Editing a nanobody against ribonuclease P protein

The target is the ribonuclease P protein component from Bacteroidota: MADNSGSPDLLFAQTFSKDEKLTSKKAISLLFKEGKSFFKYPYKLIYSVTPAESQLPKVLISIPKKNFKKAVDRNKLKRQTREIYRKNKFLFGQEEEKFIPNHLGFIYVGKEKEDFSVLERSIIKLLKMFISKSKK

The starting nanobody, numbered sequentially along its chain, is: QVQLVESGGGLVQAGGSLRLSCAASGSITNPDLMGWYRQAPGKQRDFLAVIQRDGQADYADSVKGRFTISRDNAKNTAYLQMNSLKVEDTAVYYCAAFTLLKGMQWYWGQGTQVTVSS

Predicted starting complex, target first:
């Protein structure tokens, strides 16, 4: 971005746009095959990093259909996951030297729908684990 | 067909130990996650422990420090070492395996009974 302090930083906007969604089948396959990961029940976080091409990660949220046959349950979990992520992605921008993944995947691995507070703690912990690793 | 076979359940006195094993076979080879859940009569199935292929593990708060999950990728097997068992640990224990690349799903065993007597 050529602009300076006059433009809002999208990490802090608490939004989640279409451009932040990881949709390429090739990119998703590569993320699953080659990505690094952290785990905090009920989520698995998978990520990849390339030289900084973007200020925002592209994000996949996956709720396995075979574990949650009702679409209403899957859609609720996806909405809750997106809400937590969009409100907390600012964590990537709190350091002077930003280390931002290019691709990010939140894979729900719980057998049951967990309470929102459990989901929230897991996602925040996973983001913090990523950021802590990146300082090395 | 995919099959998960649990073993090692049984009757044990409070304070005792048991080791559960779960062997995966069929189309599940070296699953991304292996884990354990339990279900007591009249209750929901509770998460206990899970382990990634690379050895990273996570535990429910209720069993941290008492239970240890491990896996042997060459044998396609996960283990749950259960120490300091309590009467409230009485349940059916289910093994689970998760595949990421082939349809992203959990597979479940039939369960093994663990009974802790006082």
């Amino acid at each position: 971005m050529a602009d300076n302090s006059g433009s809002p930083d999208l990490l802090f906007a608490q939004t989640f746009s279409k451009d932040e969604k990881l949709t390429s089948k090739k990119a998703i396959s590569l993320l699953f095959k080659e990505g690094k990961s952290f785990f905090k029940y009920p989520y698995k976080l998978i990520y990849s990093v390339t030289p900084a091409e973007s200020q925002l990660p592209k994000v996949l949220i996956s709720i396995p259909k075979k574990n949650f046959k009702k679409a209403v349950d899957r859609n609720k979990l996806k909405r809750q996951t997106r809400e937590i992520y969009r409100k907390n992605k600012f964590l990537f921008g709190q350091e002077e030297e930003k280390f931002i993944p290019n691709h990010l995947g939140f894979i729900y691995v719980g057998k049951e729908k967990e309470d929102f507070s459990v989901l929230e703690r897991s996602i925040i912990k996973l983001l913090k684990m990523f950021i802590s690793k990146s300082k090395k | 067909q995919v099959q998960l076979v649990e073993s090692g359940g049984g009757l044990v006195q409070a304070g005792g130990s048991l080791r559960l094993s779960c062997a995966a076979s069929g189309s599940i080879t070296n699953p991304d996650l292996m884990g354990w859940y339990r279900q007591a009569p009249g209750k929901q199935r509770d998460f206990l422990a899970v382990i990634q292929r690379d050895g990273q593990a996570d535990y429910a708060d209720s069993v941290k420090g008492r239970f240890t999950i491990s896996r042997d990728n060459a044998k396609n097997t996960a283990y749950l070492q259960m120490n300091s068992l309590k009467v409230e640990d009485t349940a059916v224990y289910y093994c689970a395996a998760f595949t990421l690349l082939k349809g992203m799903q959990w597979y479940w065993g039939q369960g093994t009974q663990v009974t802790v007597s006082s």

Every structure and effect described here is predicted, and none has been measured.

Mutant 1. The starting design receives A57T in CDR2, with K102R and Y107W in CDR3. None of the original residues makes a steady contact with the target. Predicted affinity improves, and this mutant becomes the incumbent. The new side chains make no steady contact either, although the binder's Gln56 now packs against target Phe38. The effect may be indirect, through loop shape, but the contacts neither explain it nor single out an edit.

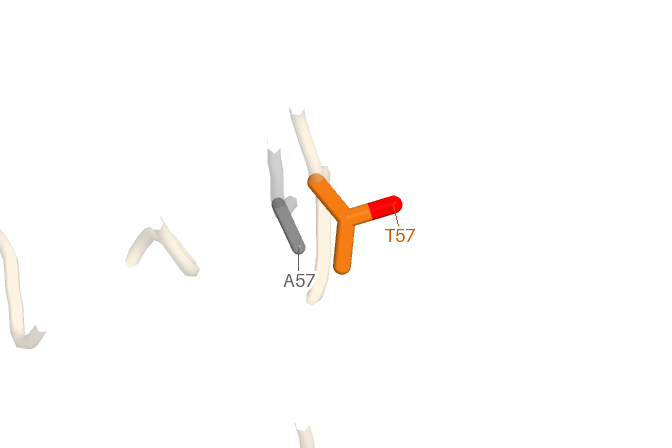
A57T, with no target residue near enough to draw; in the close-ups, old side chains are gray, new ones orange and target residues blue. Each close-up shows one of several predicted models, with close polar atoms joined by dashes; the description keeps to bonds found in a majority of the models.

Mutant 2. The edits are Q52L in CDR2 and Q105G in CDR3. Gln52 hydrogen-bonds to target Ser37 and Lys44 and rests on Phe39, while Gln105 lies against target Lys66. When both edits enter the incumbent, predicted binding improves, so both are carried forward. Leu52 gives up the hydrogen bonds but stays on Phe39. Gly105 only grazes target Pro64, Lys66 and Asn67, and the binder's Trp107 now packs on Lys66. Leucine may suit the aromatic ring better than an amide does, and glycine may clear room for Trp107, but I cannot divide the credit.

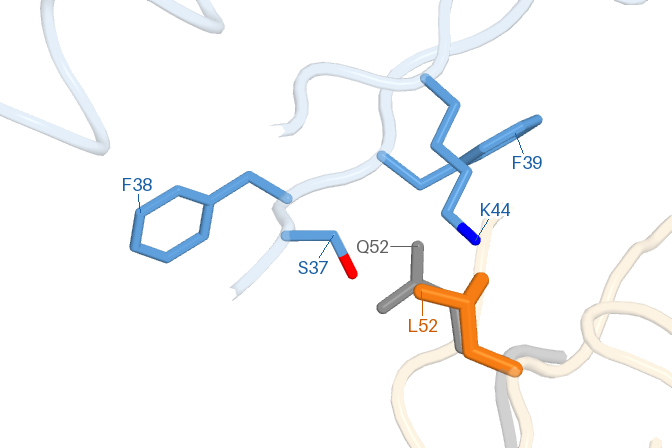
Q52L with target Ser37, Phe38, Phe39 and Lys44.

Mutant 3. W107Y restores the original CDR3 residue in place of the tryptophan that leans on target Lys66. The edit makes predicted binding about the same, and the incumbent keeps Trp107. Tyrosine also lies against Lys66, though the binder's Met104 loses touch with target Ser62 and Ile107. Either ring can presumably cover the aliphatic part of the lysine.

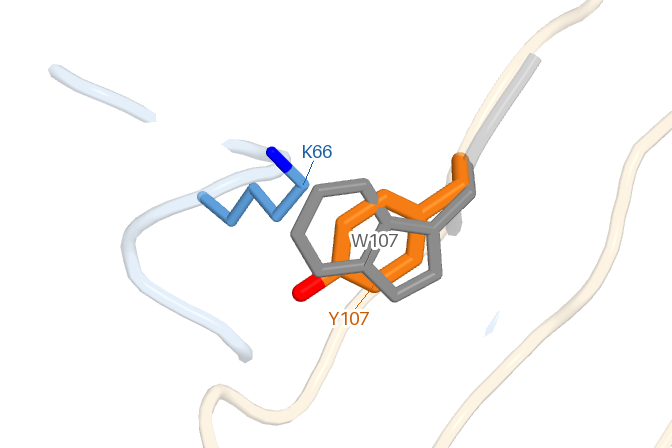
W107Y beside target Lys66.

Mutant 4. This one combines D32A in CDR1, D58N in CDR2 and W106F in CDR3. Asp32 just brushes target Lys44. Asp58 packs against target Phe39 and Lys40, forms a salt bridge with Lys40 and hydrogen-bonds to the Tyr41 backbone. Trp106 sits on target Val109 and hydrogen-bonds to its backbone. The combination severely compromises predicted affinity and is dropped. No reliable pose emerges, so there are no new contacts to read. Asparagine lacks the charge and phenylalanine the indole NH, and either loss could be costly.

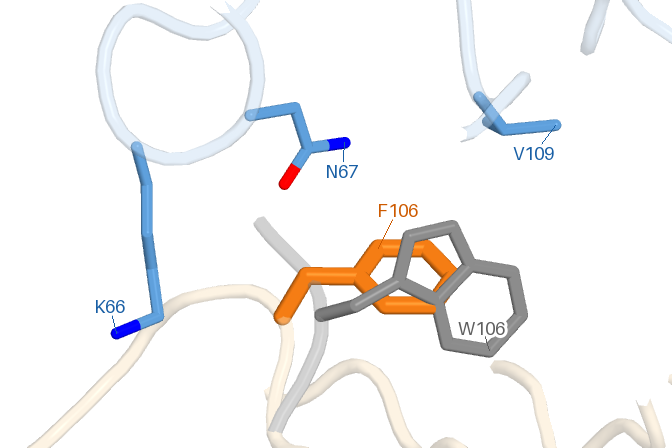
W106F, superposed on the incumbent's pose, with target Lys66, Asn67 and Val109.

Mutant 5. L100I and G105R both fall in CDR3. Leu100 lies against target Phe32, Ile46 and Ile107, and Gly105 lightly touches target Pro64, Lys66 and Asn67. On this prediction the pair would weaken binding, so the incumbent stands. Ile100 keeps Phe32 and Ile107 but trades Ile46 for Lys44. Arg105 packs on Lys66, bringing positive charges together, and the binder's Trp107 loses its contact there. I suspect repulsion and crowding around that lysine, although the isoleucine may contribute.

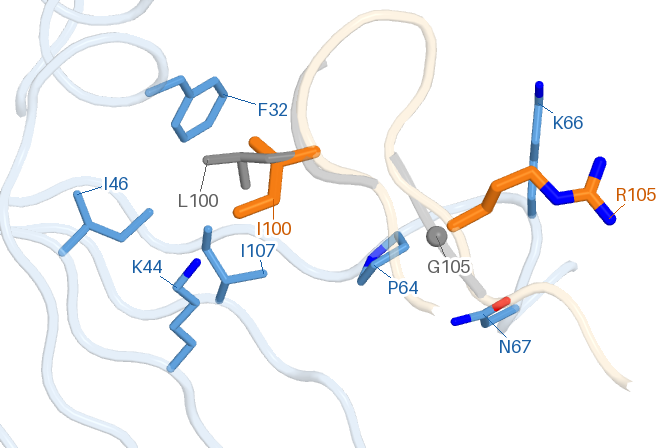
L100I and G105R among target Phe32, Lys44, Ile46, Pro64, Lys66, Asn67 and Ile107.

Mutant 6. D58N now comes alone, at the CDR2 aspartate that pairs with target Lys40, lies on Phe39 and bonds to the Tyr41 backbone. If this edit is made, the binder is expected to bind far worse, and Asp58 stays. The complex cannot be modelled with confidence. Asparagine has nearly the same shape and can still form hydrogen bonds, so the negative charge is probably what counts. This edit alone could account for mutant 4, which therefore says little about D32A or W106F.

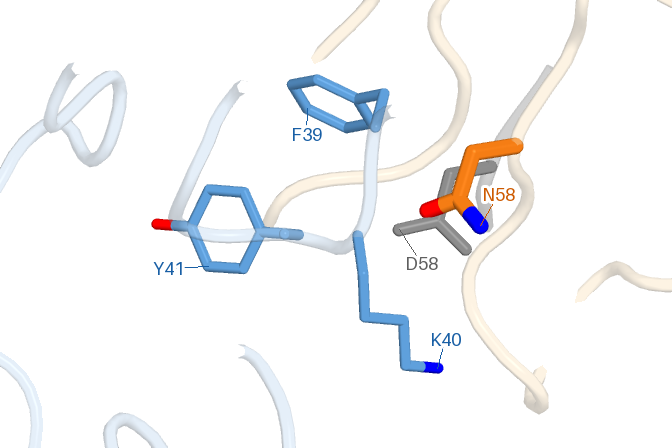
D58N with target Phe39, Lys40 and Tyr41.

Mutant 7. V50I and Q56A are both in CDR2, where Val50 packs on target Phe39 and Gln56 hydrogen-bonds to the backbone of target Ser37. Predicted affinity falls sharply, and neither edit is kept. There is no dependable pose to inspect. Isoleucine's extra carbon could crowd Phe39, or alanine could cost the polar contact with the target strand; this pair cannot tell us which.

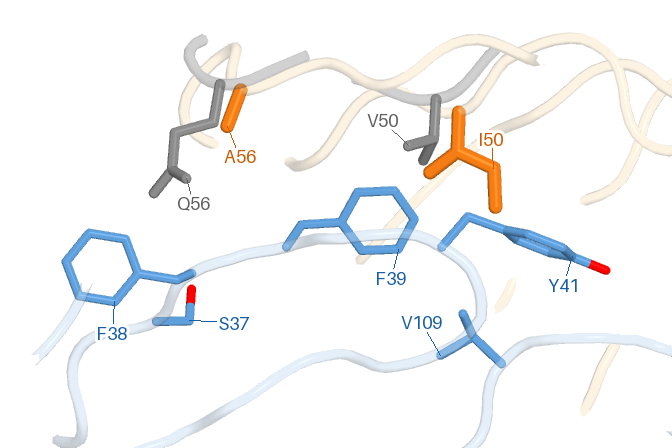
V50I and Q56A with target Ser37, Phe38, Phe39, Tyr41 and Val109.

Mutant 8. D32G replaces the CDR1 aspartate that skims target Lys44, and D58Y the CDR2 aspartate bridged to target Lys40. With these in the incumbent, computed binding is greatly weakened, and the mutant is set aside. Its placement on the target is uncertain. Tyrosine removes the charge at 58, as asparagine did, and adds considerable bulk. That is a likely enough cause to leave the glycine's effect unknown.

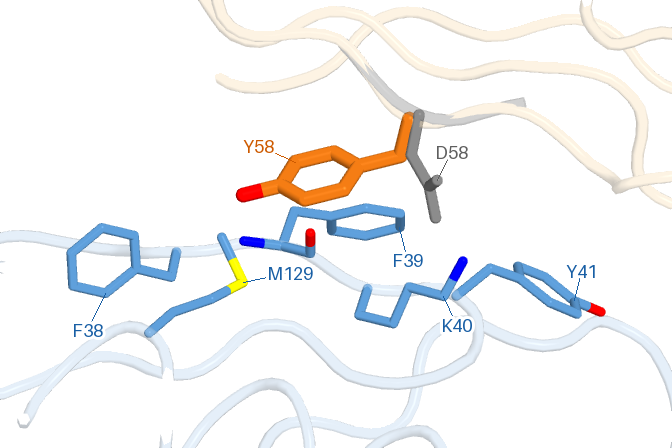
D58Y, overlaid on the incumbent's pose, with target Phe38, Phe39, Lys40, Tyr41 and Met129.

Mutant 9. W106K changes the CDR3 tryptophan that both covers target Val109 and hydrogen-bonds to its backbone. The edit makes predicted binding much weaker, so Trp106 remains. No convincing complex forms in the model. A flexible lysine is probably a poor substitute for a broad ring against valine, and it brings positive charge toward a surface that already carries target Lys66 and Lys111.

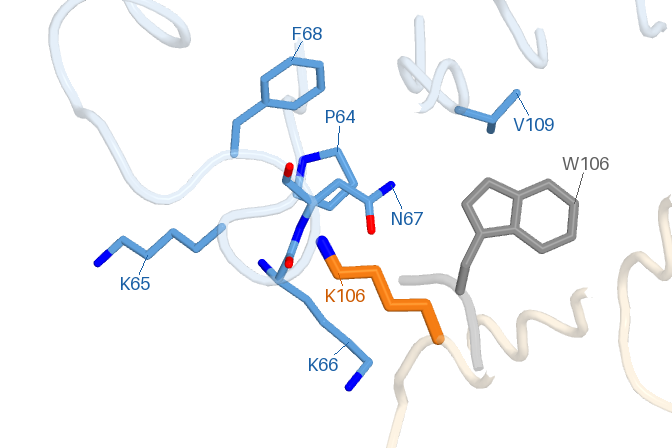
W106K, laid onto the incumbent's pose, with target Pro64, Lys65, Lys66, Asn67, Phe68 and Val109.

Mutant 10. V50N and D58T alter CDR2 residues that both touch target Phe39, with Asp58 also holding Lys40 and the Tyr41 backbone. The pair cuts deeply into predicted affinity and is not retained. Without a trustworthy pose, I can only reason from chemistry. Threonine is another neutral replacement at 58, unable to make the salt bridge, and asparagine would put a polar amide against a hydrophobic ring. Their separate costs are unresolved.

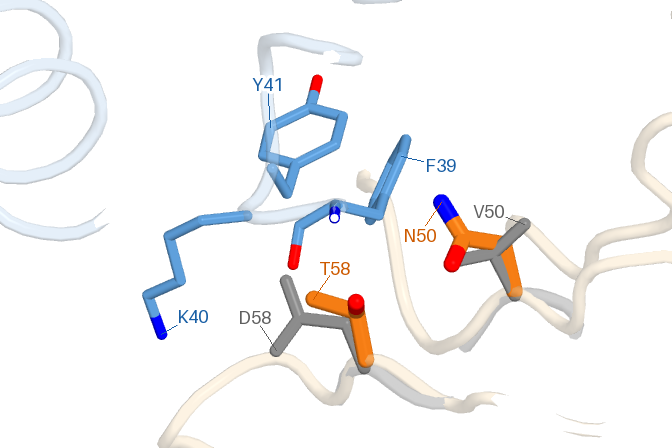
D58T and V50N, superposed on the incumbent's pose, with target Phe39, Lys40 and Tyr41.

Mutant 11. Q56R is a single edit to the CDR2 glutamine that hydrogen-bonds to the backbone of target Ser37. On this prediction it would make binding far weaker, and the incumbent is unchanged. The model finds no secure binding mode. Arginine can donate hydrogen bonds, but it is longer and adds positive charge facing a lysine-rich target. Taken with the alanine in mutant 7, this suggests that glutamine's particular reach and neutral amide suit the strand.

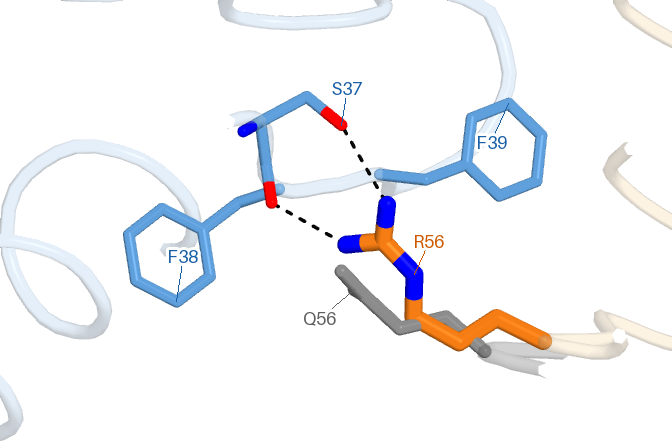
Q56R beside target Ser37, Phe38 and Phe39.

Mutant 12. F98W changes the CDR3 phenylalanine that packs against target Pro64, Ile107 and Val109. With this edit the nanobody is expected to bind better, and it becomes the new incumbent. Trp98 keeps Pro64 and Val109, leaves Ile107 and reaches Asn67. Nearby, the binder's Leu100 comes away from target Ile46 and Ile107, and Leu101 from target Phe32. The larger ring may fill the space between Pro64 and Val109 well enough to outweigh those losses, which also suggests that these leucine contacts are dispensable.

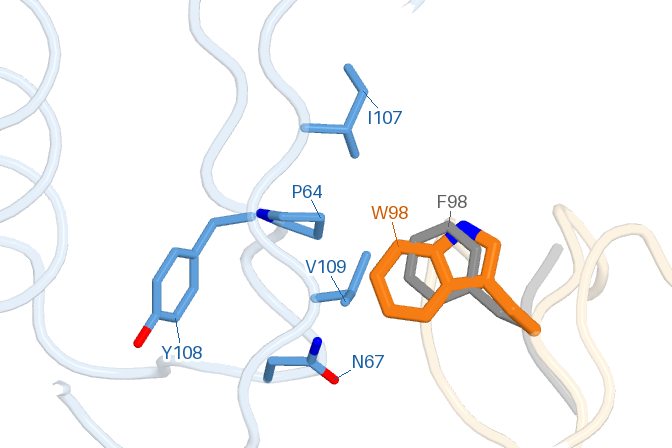
F98W with target Pro64, Asn67, Ile107, Tyr108 and Val109.

Mutant 13. The edits are L33F in CDR1, L52E in CDR2 and W106Y in CDR3. Both leucines rest on target Phe39, and Trp106 has its packing and backbone hydrogen bond at target Val109. Predicted affinity drops steeply, and the incumbent stays. No pose is well enough defined to show new contacts. Phenylalanine may crowd Phe39, glutamate would set a charge against that ring, and tyrosine may not reproduce the indole's fit. Any of them could be responsible.

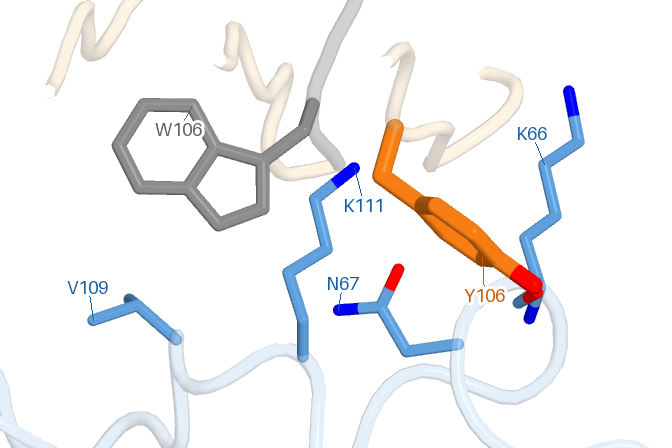
W106Y with target Lys66, Asn67, Val109 and Lys111.

Mutant 14. D32S and L33M in CDR1 accompany W98Y in CDR3. In the present incumbent, Asp32 forms a salt bridge with target Lys44, Leu33 lies on target Phe39, and Trp98 touches target Pro64, Asn67 and Val109. When these edits are introduced, modelled binding is greatly weakened, so none goes forward. The docking is again unreliable. Serine cannot make the salt bridge, and methionine is more flexible than leucine. Since phenylalanine served at 98 earlier, a smaller ring alone seems an incomplete explanation, though tyrosine's hydroxyl could be unwelcome.

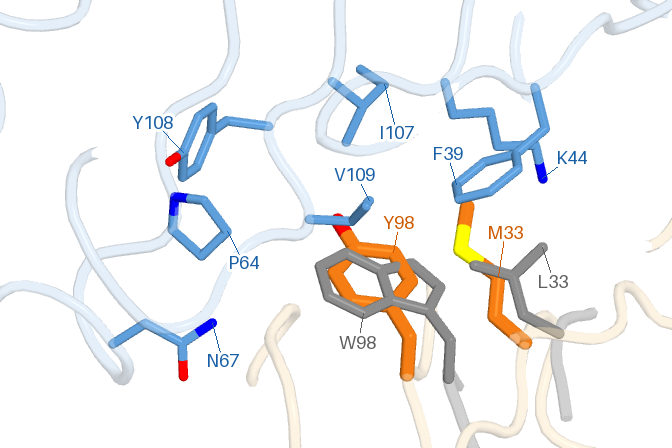
W98Y and L33M with target Phe39, Lys44, Pro64, Asn67, Ile107, Tyr108 and Val109.

Mutant 15. D32P replaces the CDR1 partner of target Lys44, and G103L a CDR3 glycine in glancing contact with target Lys66. Together they make predicted binding much weaker and are discarded. The model offers no firm pose. Proline removes the charge and restricts the backbone, while leucine may not tolerate a turn conformation that glycine allows. Either could reshape its loop.

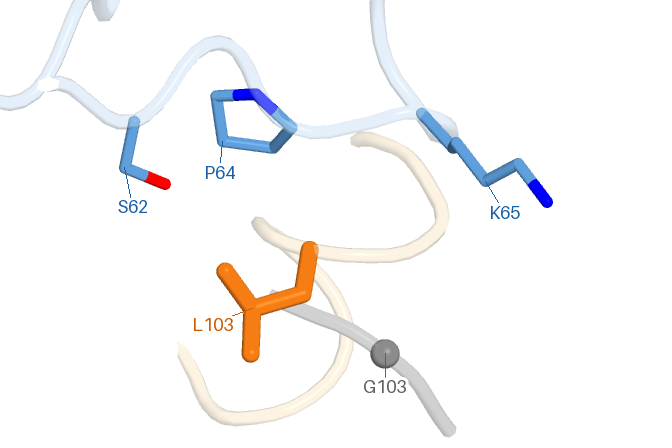
G103L, overlaid on the incumbent's pose, with target Ser62, Pro64 and Lys65.

The best design overall is mutant 12, which carries Q52L, A57T, F98W, K102R, Q105G and Y107W. It has a confidently modelled interface and is predicted to bind far better than the starting nanobody.

Its sequence is: QVQLVESGGGLVQAGGSLRLSCAASGSITNPDLMGWYRQAPGKQRDFLAVILRDGQTDYADSVKGRFTISRDNAKNTAYLQMNSLKVEDTAVYYCAAWTLLRGMGWWWGQGTQVTVSS

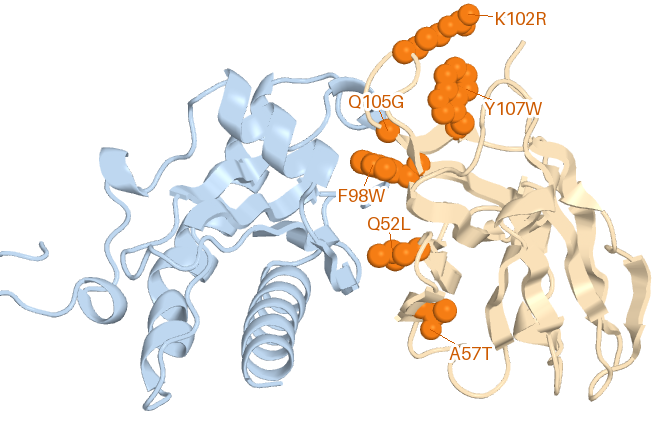
The whole final complex, with the target pale blue, the binder pale orange and the side chains that differ from the start as orange spheres.

Against this target, the predictions favor hydrophobic packing secured by well-placed polar contacts. Binder Leu33, Val50 and Leu52 gather on target Phe39, with framework Phe47 against target Tyr41. Along the same stretch, binder position 58 wants the negative charge of aspartate for target Lys40, and position 56 favors glutamine for the Ser37 backbone. Binder Asp32 pairs with target Lys44 and is prudent to keep, although it was never changed alone.

In CDR3, the predictions favor tryptophan at both 98 and 106, around target Val109, while binder Met104 covers target Phe32, Pro64 and Ile107. Binder position 107 accepts tryptophan or tyrosine, and glycine at 105 is preferred, on evidence from paired edits only. The clearest things to avoid are neutralizing Asp58 and placing a positive residue at binder position 56 or 106, and probably at 105, where it meets target Lys66.